Student: Which surface of the target does this minibinder cover?

Tutor: The target is a GCN5-related N-acetyltransferase from Bacteroidales, and the binder lies across its N-terminal strand, a neighboring helix and its C-terminal tail. Every structure and change in binding we discuss is a model's prediction about the interface, not a measurement.

Student: The target sequence is: MNLRLRKFRPGVDTTKPFDCSDADLNGFLVETSTGTPNATFFAKELLAVTYVLEDTDTGKIAAYFSLLNDKVDRDFADPKIWNNLSRKIPNAKRRSSYPALKIGRLAVSDDVKGQDIGTKIINYIQTRCISNPSTGCRFITVDAYLSAVGFYQKCDFKFLVQPEQEDETVLMFFDLKSLLR

The starting binder, our first parent sequence, is: MKVLEFTPKVTLDDDNDLDIIFTNVETGESFDHKDYPFPKLLYVEDGINYLKNGDYIYRAKRIEN

Here is the predicted structure of the unmutated complex.
């Protein structure tokens, strides 16, 4: 299995099978109906860029994720958490938000689960942000499904807000400066 | 742990997306940062990236653009 990352190709990747046992994540990659927000729609509207991890021998999609611009905003953070993260930034008390990169979706095919692919994707995103930055970005953010919180915590993501009863997702972040000495 | 010297080169892939090729300064052997399992950035110090890939530590000068 030879896997390589590339941009999602509308019309090509939308015809490929993909099953991660989540109907919403499965549907995002393919054309399921007219007007349904999917990877093609978000790329066309400049709202997100989707990447696929492709087996170069077969063309099968092992995983995908989407990236978009975001911010970490004081108004949406628990005050204690905000104070802790903002103290690490010079002049932080004069700013109410900082630039971020959001993981919109991240899905791994059932065919390749158990190979730590999700963690490797997080490593790629962290490396990309630091090694060749195209814009200012301090944090990586995600709206994590509660079932995925453990995965993101193992990747050193932290809560930006405490989870509430009846939440389907919780906002989490990673401070990219933690990789700088 | 063995530390290997690499130089980064920024280029474009077949979809015109930015790509980074790391080339070993001694052997000329290279890897692409988009090839799975992706090097893990451990830390940056003095403009040098320290990446883990398998059993090796790779050091590569940070791209400064």
């Amino acid at each position: 299995m030879n896997l390589r990352l590339r941009k999602f190709r509308p019309g090509v990747d939308t015809t490929k099978p993909f099953d991660c046992s989540d109907a919403d994540l499965n549907g995002f990659l393919v054309e399921t109906s007219t007007g349904t927000p999917n990877a093609t729609f978000f790329a066309k509207e400049l709202l997100a860029v989707t990447y696929v991890l492709e087996d170069t021998d077969t063309g099968k999609i092992a995983a995908y994720f989407s990236l978009l611009n975001d911010k970490v905003d004081r108004d949406f953070a628990d005050p204690k958490i905000w104070n802790n993260l903002s103290r690490k930034i010079p002049n932080a008390k004069r700013r109410s938000s900082y630039p971020a990169l959001k993981i919109g979706r991240l899905a791994v095919s059932d065919d390749v689960k158990g190979q730590d692919i999700g963690t490797k994707i997080i490593n790629y995103i962290q490396t990309r942000c630091i090694s060749n930055p195209s814009t200012g970005c301090r944090f990586i953010t995600v709206d994590a499904y509660l079932s995925a919180v453990g995965f993101y915590q193992k990747c050193d993501f932290k809560f930006l807000v405490q989870p509430e009863q009846e939440d389907e997702t919780v906002l989490m972040f990673f401070d990219l400066k933690s990789l700088l000495r | 742990m063995k530390v290997l010297e690499f130089t980064p080169k920024v280029t474009l892939d077949d979809d015109n997306d930015l790509d980074i090729i790391f080339t070993n300064v001694e052997t000329g052997e290279s890897f692409d940062h988009k090839d799975y399992p992706f090097p893990k950035l451990l830390y940056v110090e003095d403009g040098i990236n320290y990446l883990k890939n398998g059993d090796y530590i790779y050091r590569a000068k940070r791209i400064e653009n």

What happens to the binder with p.Tyr36Ile and p.Glu45Ser?

Tutor: Computed binding goes down sharply. In the parent sequence, Tyr36 pairs its backbone with target Leu3, hydrogen-bonds to the backbone of target Gln115, and nestles against the target's Leu3, Leu53, Ile117 and Lys120. Binder Glu45 rests on target Arg181. The mutant has no reliable placement, and neither mutation can be blamed separately.

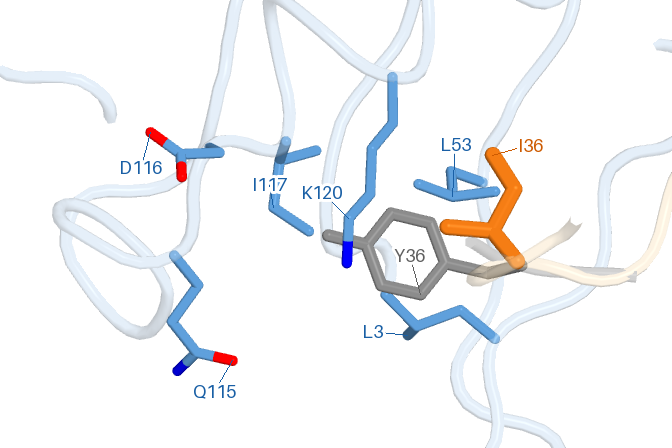
Binder p.Tyr36Ile, with the old side chain gray, the new one orange, and target residues including Leu3, Leu53 and Ile117 blue. The close-ups each come from a single predicted structure, whose polar contacts are dashed; the text goes by what most predictions agree on, which may be fewer bonds.

Student: What about p.His33Leu with p.Leu51Gln?

Tutor: This mutant is far less likely to bind, by the model. Binder His33 leans on target Tyr124, while binder Leu51 only grazes target Thr127. With both changed, the binder's position becomes uncertain, so contacts cannot tell us which matters.

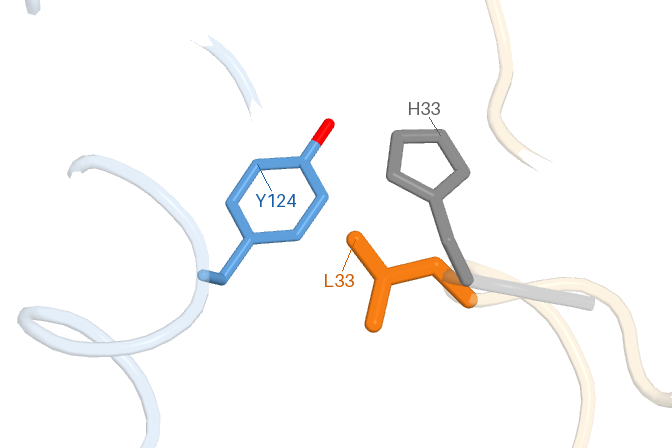
Binder p.His33Leu beside target Tyr124.

Student: And p.Leu51Arg alone?

Tutor: It is predicted to be very harmful, leaving no convincing complex. Losing a faint contact with target Thr127 hardly explains that. Perhaps leucine supports the binder's own fold in a way a charged side chain cannot.

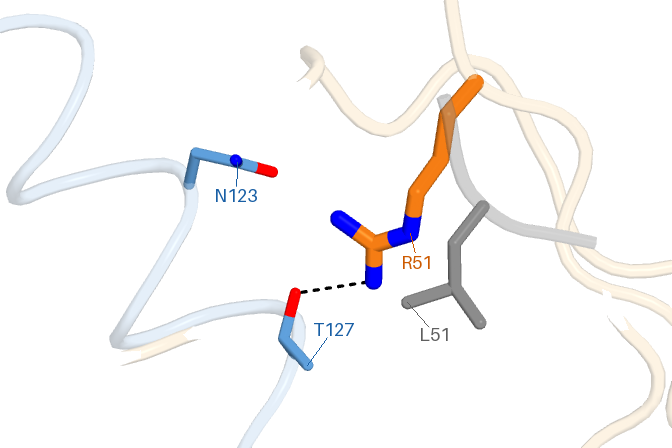
Binder p.Leu51Arg with target Asn123 and Thr127.

Student: How do p.Lys34Gln and p.Pro39Leu fare together?

Tutor: They are computed to be strongly unfavorable. Binder Lys34 touches target Leu5 and pairs backbones with it, and the backbone of binder Pro39 hydrogen-bonds to target Thr127. Other residues could make those backbone bonds, so the lack of a dependable pose may reflect a changed loop shape, from either mutation or both.

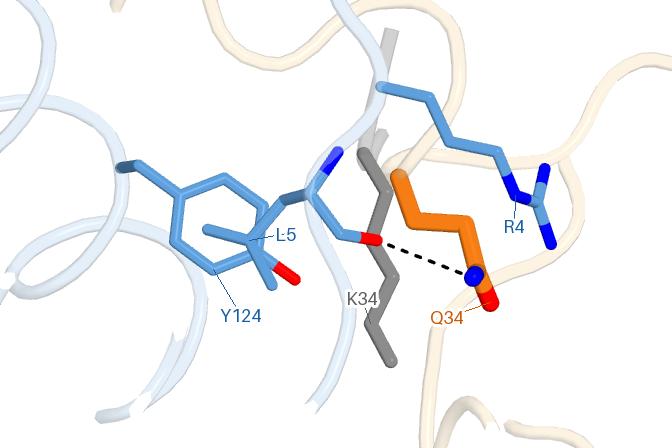
Binder p.Lys34Gln near target Arg4, Leu5 and Tyr124.

Student: What does p.Phe38Val do?

Tutor: Computed binding falls steeply. The binder's Phe38 ring sits among target Leu5, Leu53, Lys120, Ile121 and Tyr124, a largely hydrophobic patch between strand and helix. Valine is probably too short to fill it, and the model cannot settle on a pose.

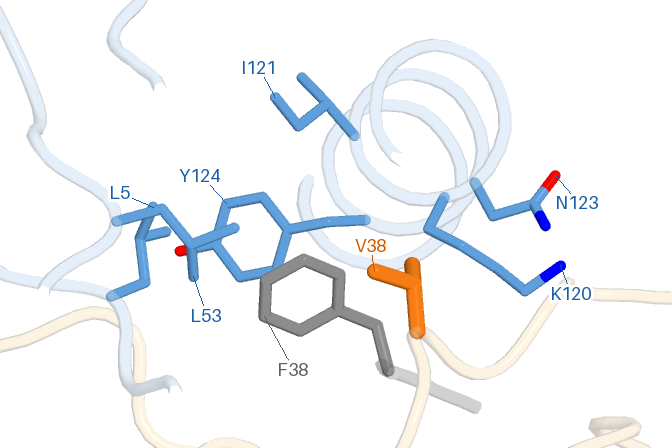
Binder p.Phe38Val, overlaid on the parent's pose, among target Leu5, Leu53, Ile121 and Tyr124.

Student: Suppose we combine p.Asp19Pro and p.Leu41Glu?

Tutor: The model makes binding much less likely, with no trustworthy pose. Binder Asp19 normally forms a salt bridge with target Arg4, and binder Leu41 lies against target Thr127 and Ile130. Proline removes a charge and may distort its strand, while glutamate brings charge to a mostly nonpolar contact. Either could be responsible.

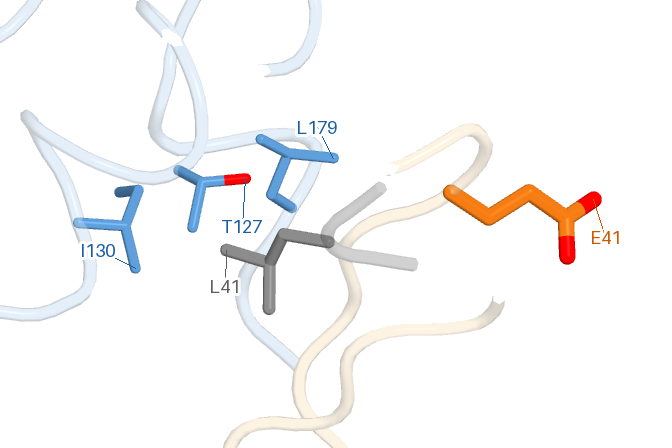
Binder p.Leu41Glu, overlaid on the parent's pose, with target Thr127, Ile130 and Leu179.

Student: What about p.Pro39Gln?

Tutor: That is computed to be highly unfavorable. Binder Pro39 offers a backbone hydrogen bond to target Thr127, whereas the mutant cannot be placed reliably. Both mutants that replace this proline fare badly, suggesting that its rigidity helps shape the loop.

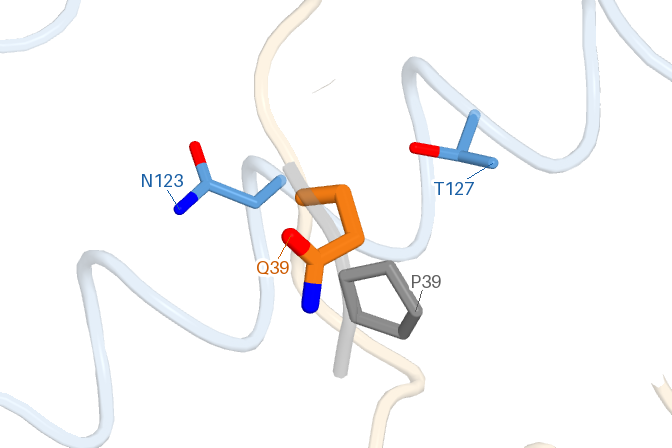
Binder p.Pro39Gln, overlaid on the parent's pose, near target Asn123 and Thr127.

Student: And p.Asp17Tyr with p.Phe38Trp?

Tutor: Computed binding goes down a long way. Binder residue 17 gives up its salt bridge to target Lys7, instead touching target Arg4, Arg6 and Thr56 and hydrogen-bonding to target Glu54. Binder Trp38 keeps the old ring's neighbors except target Ile121. Elsewhere, binder Asp15 and Asp32 lose their salt bridges, and binder Leu18 replaces Lys34 as backbone partner of target Leu5. The binder seems to shift, though we cannot say which mutation drives that.

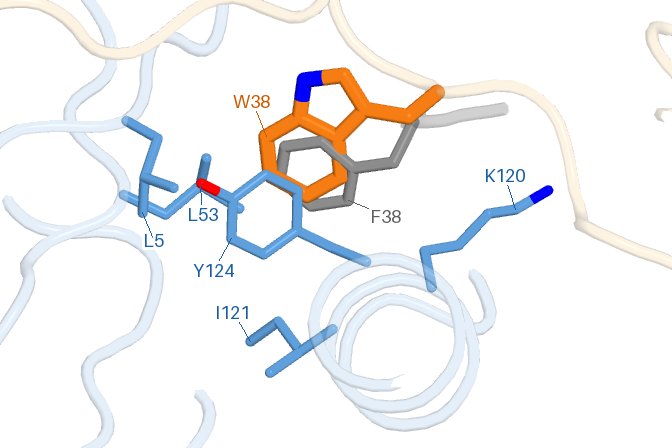
Binder p.Phe38Trp among target Leu5, Leu53, Lys120, Ile121 and Tyr124.

Student: How does p.Phe38Lys compare with the parent sequence?

Tutor: It is predicted to be severely harmful, and no clear pose emerges. The patch around target Leu5 and Leu53 presumably suits a flat, nonpolar ring better than a flexible chain whose charge is costly to bury.

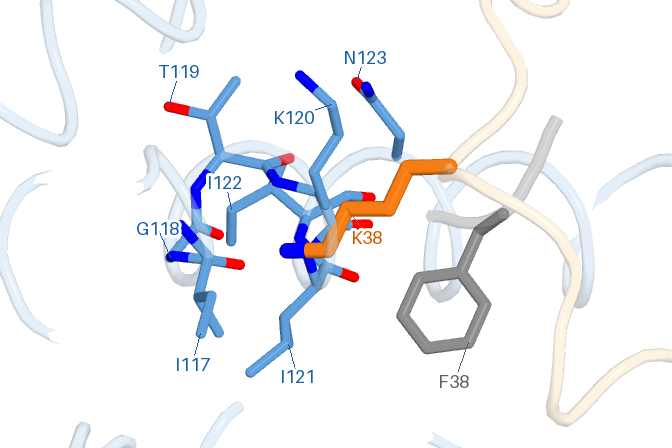
Binder p.Phe38Lys, overlaid on the parent's pose, beside target residues Ile117 through Asn123.

Student: What follows from p.Tyr43Leu?

Tutor: A large drop in computed binding. Binder Tyr43 lies against target Arg181, and with leucine the complex becomes uncertain. Aromatic rings pair well with arginine's flat, charged group, which may be what leucine cannot reproduce.

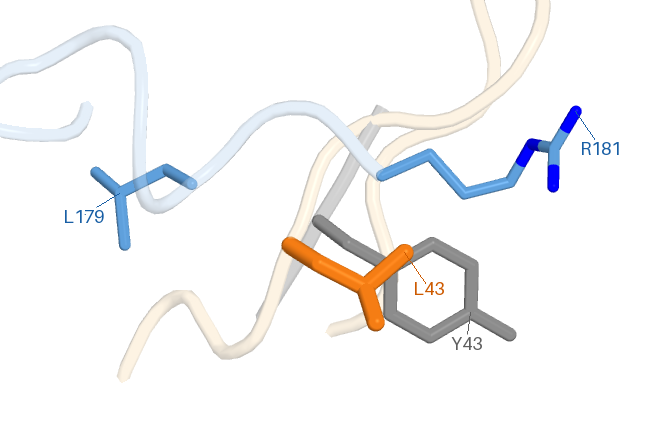
Binder p.Tyr43Leu with target Leu179 and Arg181.

Student: And p.Pro37Gln?

Tutor: It is predicted to be harmless, but brings no gain and is not kept. Binder Pro37 touches target Lys120, whereas glutamine finds no lasting partner. Binder Phe38 leaves target Leu5, Leu53 and Lys120 for Thr127, and the backbones of binder Pro39 and Leu41 gain hydrogen bonds to target Asn123. These changes may offset each other.

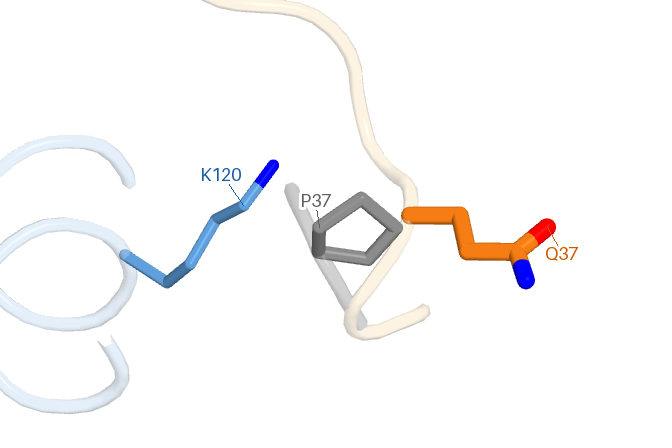
Binder p.Pro37Gln beside target Lys120.

Student: What does p.His33Leu do by itself?

Tutor: Computed binding goes up greatly, and this mutant becomes the parent sequence. Leucine keeps histidine's contact with target Tyr124 and also reaches target Thr127, so a nonpolar side chain seems to suit this helix face. Binder Asp17 gains a hydrogen bond to target Tyr51, and binder Leu18 now meets target Arg128. This points to p.Leu51Gln as the damaging mutation in the earlier pair.

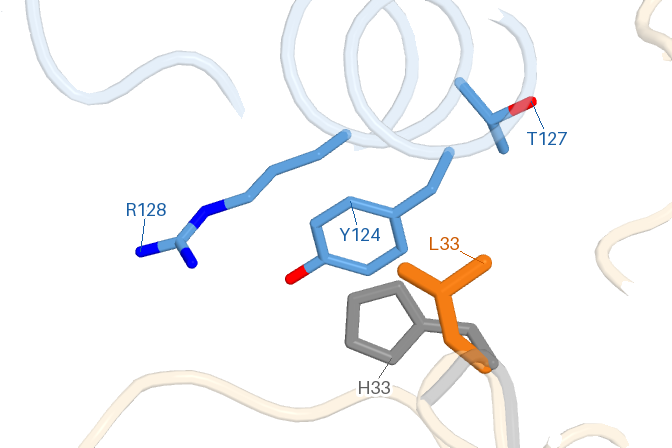
Binder p.His33Leu with target Tyr124, Thr127 and Arg128.

Student: On that parent sequence, what about p.Asp17Glu?

Tutor: The mutant is less likely to bind, by the model. Aspartate forms salt bridges with target Lys7 and Arg128. Glutamate keeps the former and the hydrogen bond to target Tyr51, but both it and binder Leu18 lose target Arg128. Since the charge is unchanged, the extra length probably fits less well.

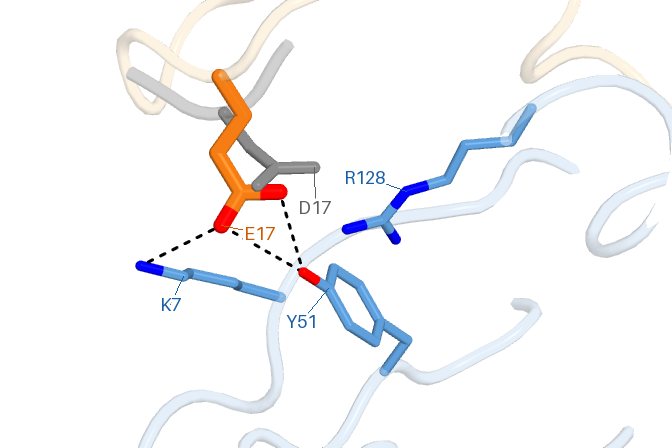
Binder p.Asp17Glu among target Lys7, Tyr51 and Arg128.

Student: How does p.Ile63Glu fare?

Tutor: Computed binding holds about level, and the parent sequence stays. Binder Ile63 only brushes target Ser131 and Asn132, and glutamate makes no persistent contact, so little seems to depend on this position.

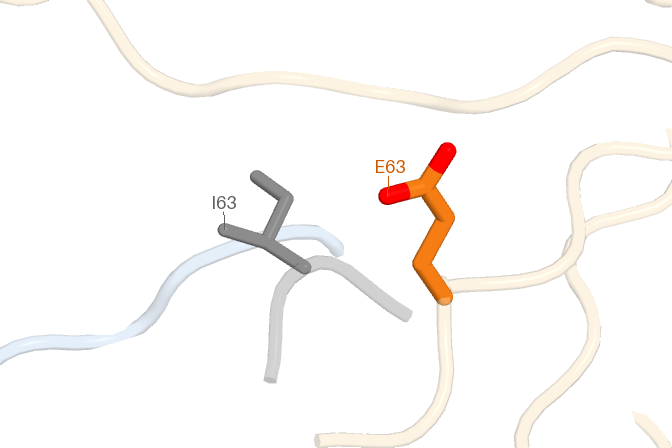
Binder p.Ile63Glu, with the parent overlaid on the mutant's pose and no target residue near enough to draw.

Student: And p.Asp32Phe?

Tutor: It is computed to be unfavorable. Binder Asp32 forms a salt bridge with target Arg4, while phenylalanine finds nothing steady to touch. Binder Asp17 also loses its bridge to target Arg128. New contacts from binder Ile20 and Leu33 apparently do not compensate.

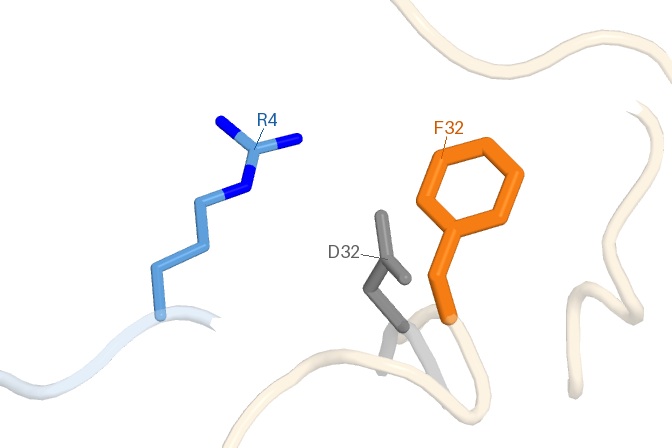
Binder p.Asp32Phe beside target Arg4.

Student: What happens with p.Asp13Arg and p.Leu33Val?

Tutor: Together they are predicted to be very harmful, leaving the binder without a credible placement. Binder Asp13 sits at the fringe of target Arg4 and Arg6, where arginine could be repelled. Valine may also fall short of target Tyr124 and Thr127, which leucine reaches. The two effects cannot be separated.

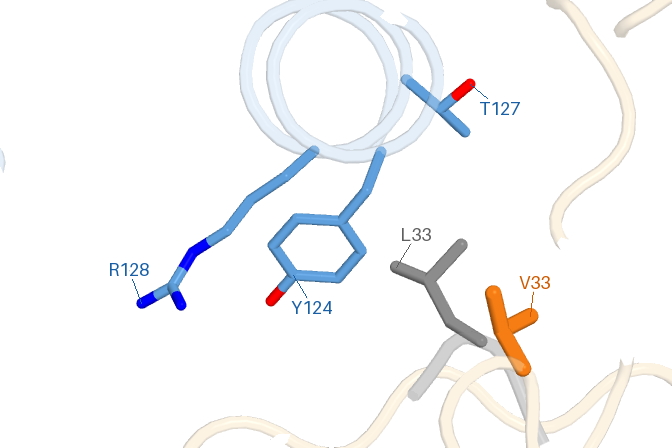
Binder p.Leu33Val, overlaid on the parent's pose, with target Tyr124, Thr127 and Arg128.

Student: What about p.Leu18Trp with p.Tyr36Ser?

Tutor: The pair is predicted to be helpful, and both join the parent sequence. Binder Trp18 keeps leucine's contacts with target Arg128 and Asn132 and adds Ser131, plausibly because its broad ring covers more surface. Binder Ser36 loses tyrosine's packing, but retains the backbone pairing with target Leu3 and hydrogen-bonds to that backbone through its hydroxyl. Binder Phe38 now touches target Leu3 too, while binder Asp17 lets go of target Tyr51 and Arg128. Neither mutation can take the credit alone.

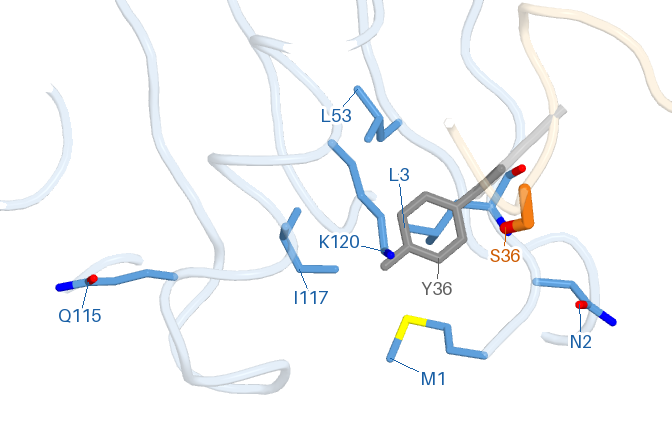
Binder p.Tyr36Ser near target Leu3, Leu53, Gln115, Ile117 and Lys120.

Student: And p.Asn49Phe?

Tutor: Computed binding goes down sharply, so it is not kept. Binder Asn49 has no stable target contact, and phenylalanine reaches target Ile130 and Ser131. However, binder Trp18 loses target Ser131, and binder Asp17 and Asp19 lose their salt bridges to target Lys7 and Arg4. The added bulk may nudge the binder away from more valuable contacts.

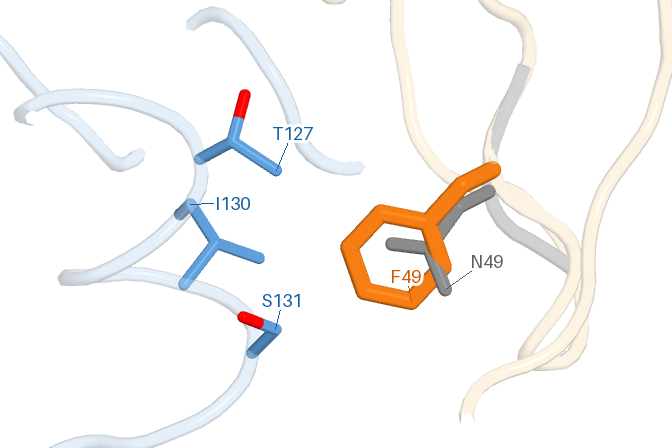
Binder p.Asn49Phe with target Thr127, Ile130 and Ser131.

Student: Which design comes out best overall?

Tutor: The one carrying p.Leu18Trp, p.His33Leu and p.Tyr36Ser. By the model, it is far more likely to bind than the starting binder, and its interface is confidently predicted. Its sequence is: MKVLEFTPKVTLDDDNDWDIIFTNVETGESFDLKDSPFPKLLYVEDGINYLKNGDYIYRAKRIEN

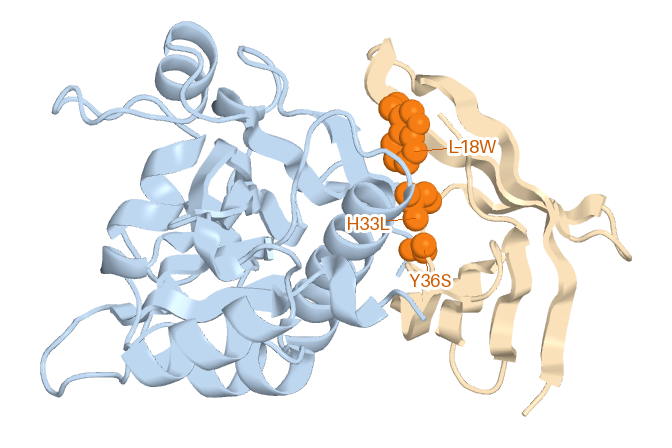
The whole final complex, with the target pale blue, the binder pale orange, and binder Trp18, Leu33 and Ser36 as orange spheres.

Student: So what does this target want from a binder?

Tutor: The predictions favor a nonpolar center, with binder Leu33 against target Tyr124 and Thr127, phenylalanine at binder position 38 near target Leu3, Leu5 and Lys120, and probably binder Leu41 on target Ile130. They also favor binder Trp18 and Ser36, as a pair.

Along the target's basic N-terminal stretch, they favor acidic partners. Binder Asp19, Asp32 and Asp35 face target Arg4, binder Asp15 meets target Arg9, and aspartate is preferred to glutamate at binder position 17, opposite target Lys7. Backbone pairing holds both ends, joining binder residues 34 and 36 to target Leu5 and Leu3, and binder Val44 to target Leu179 and Arg181, beside the binder's aromatic Tyr43.

The predictions argue against replacing binder Pro39 or Leu51, which may hold its shape, against valine or lysine at its position 38, and against a bulky ring at its position 49, where new contacts come at the expense of existing salt bridges.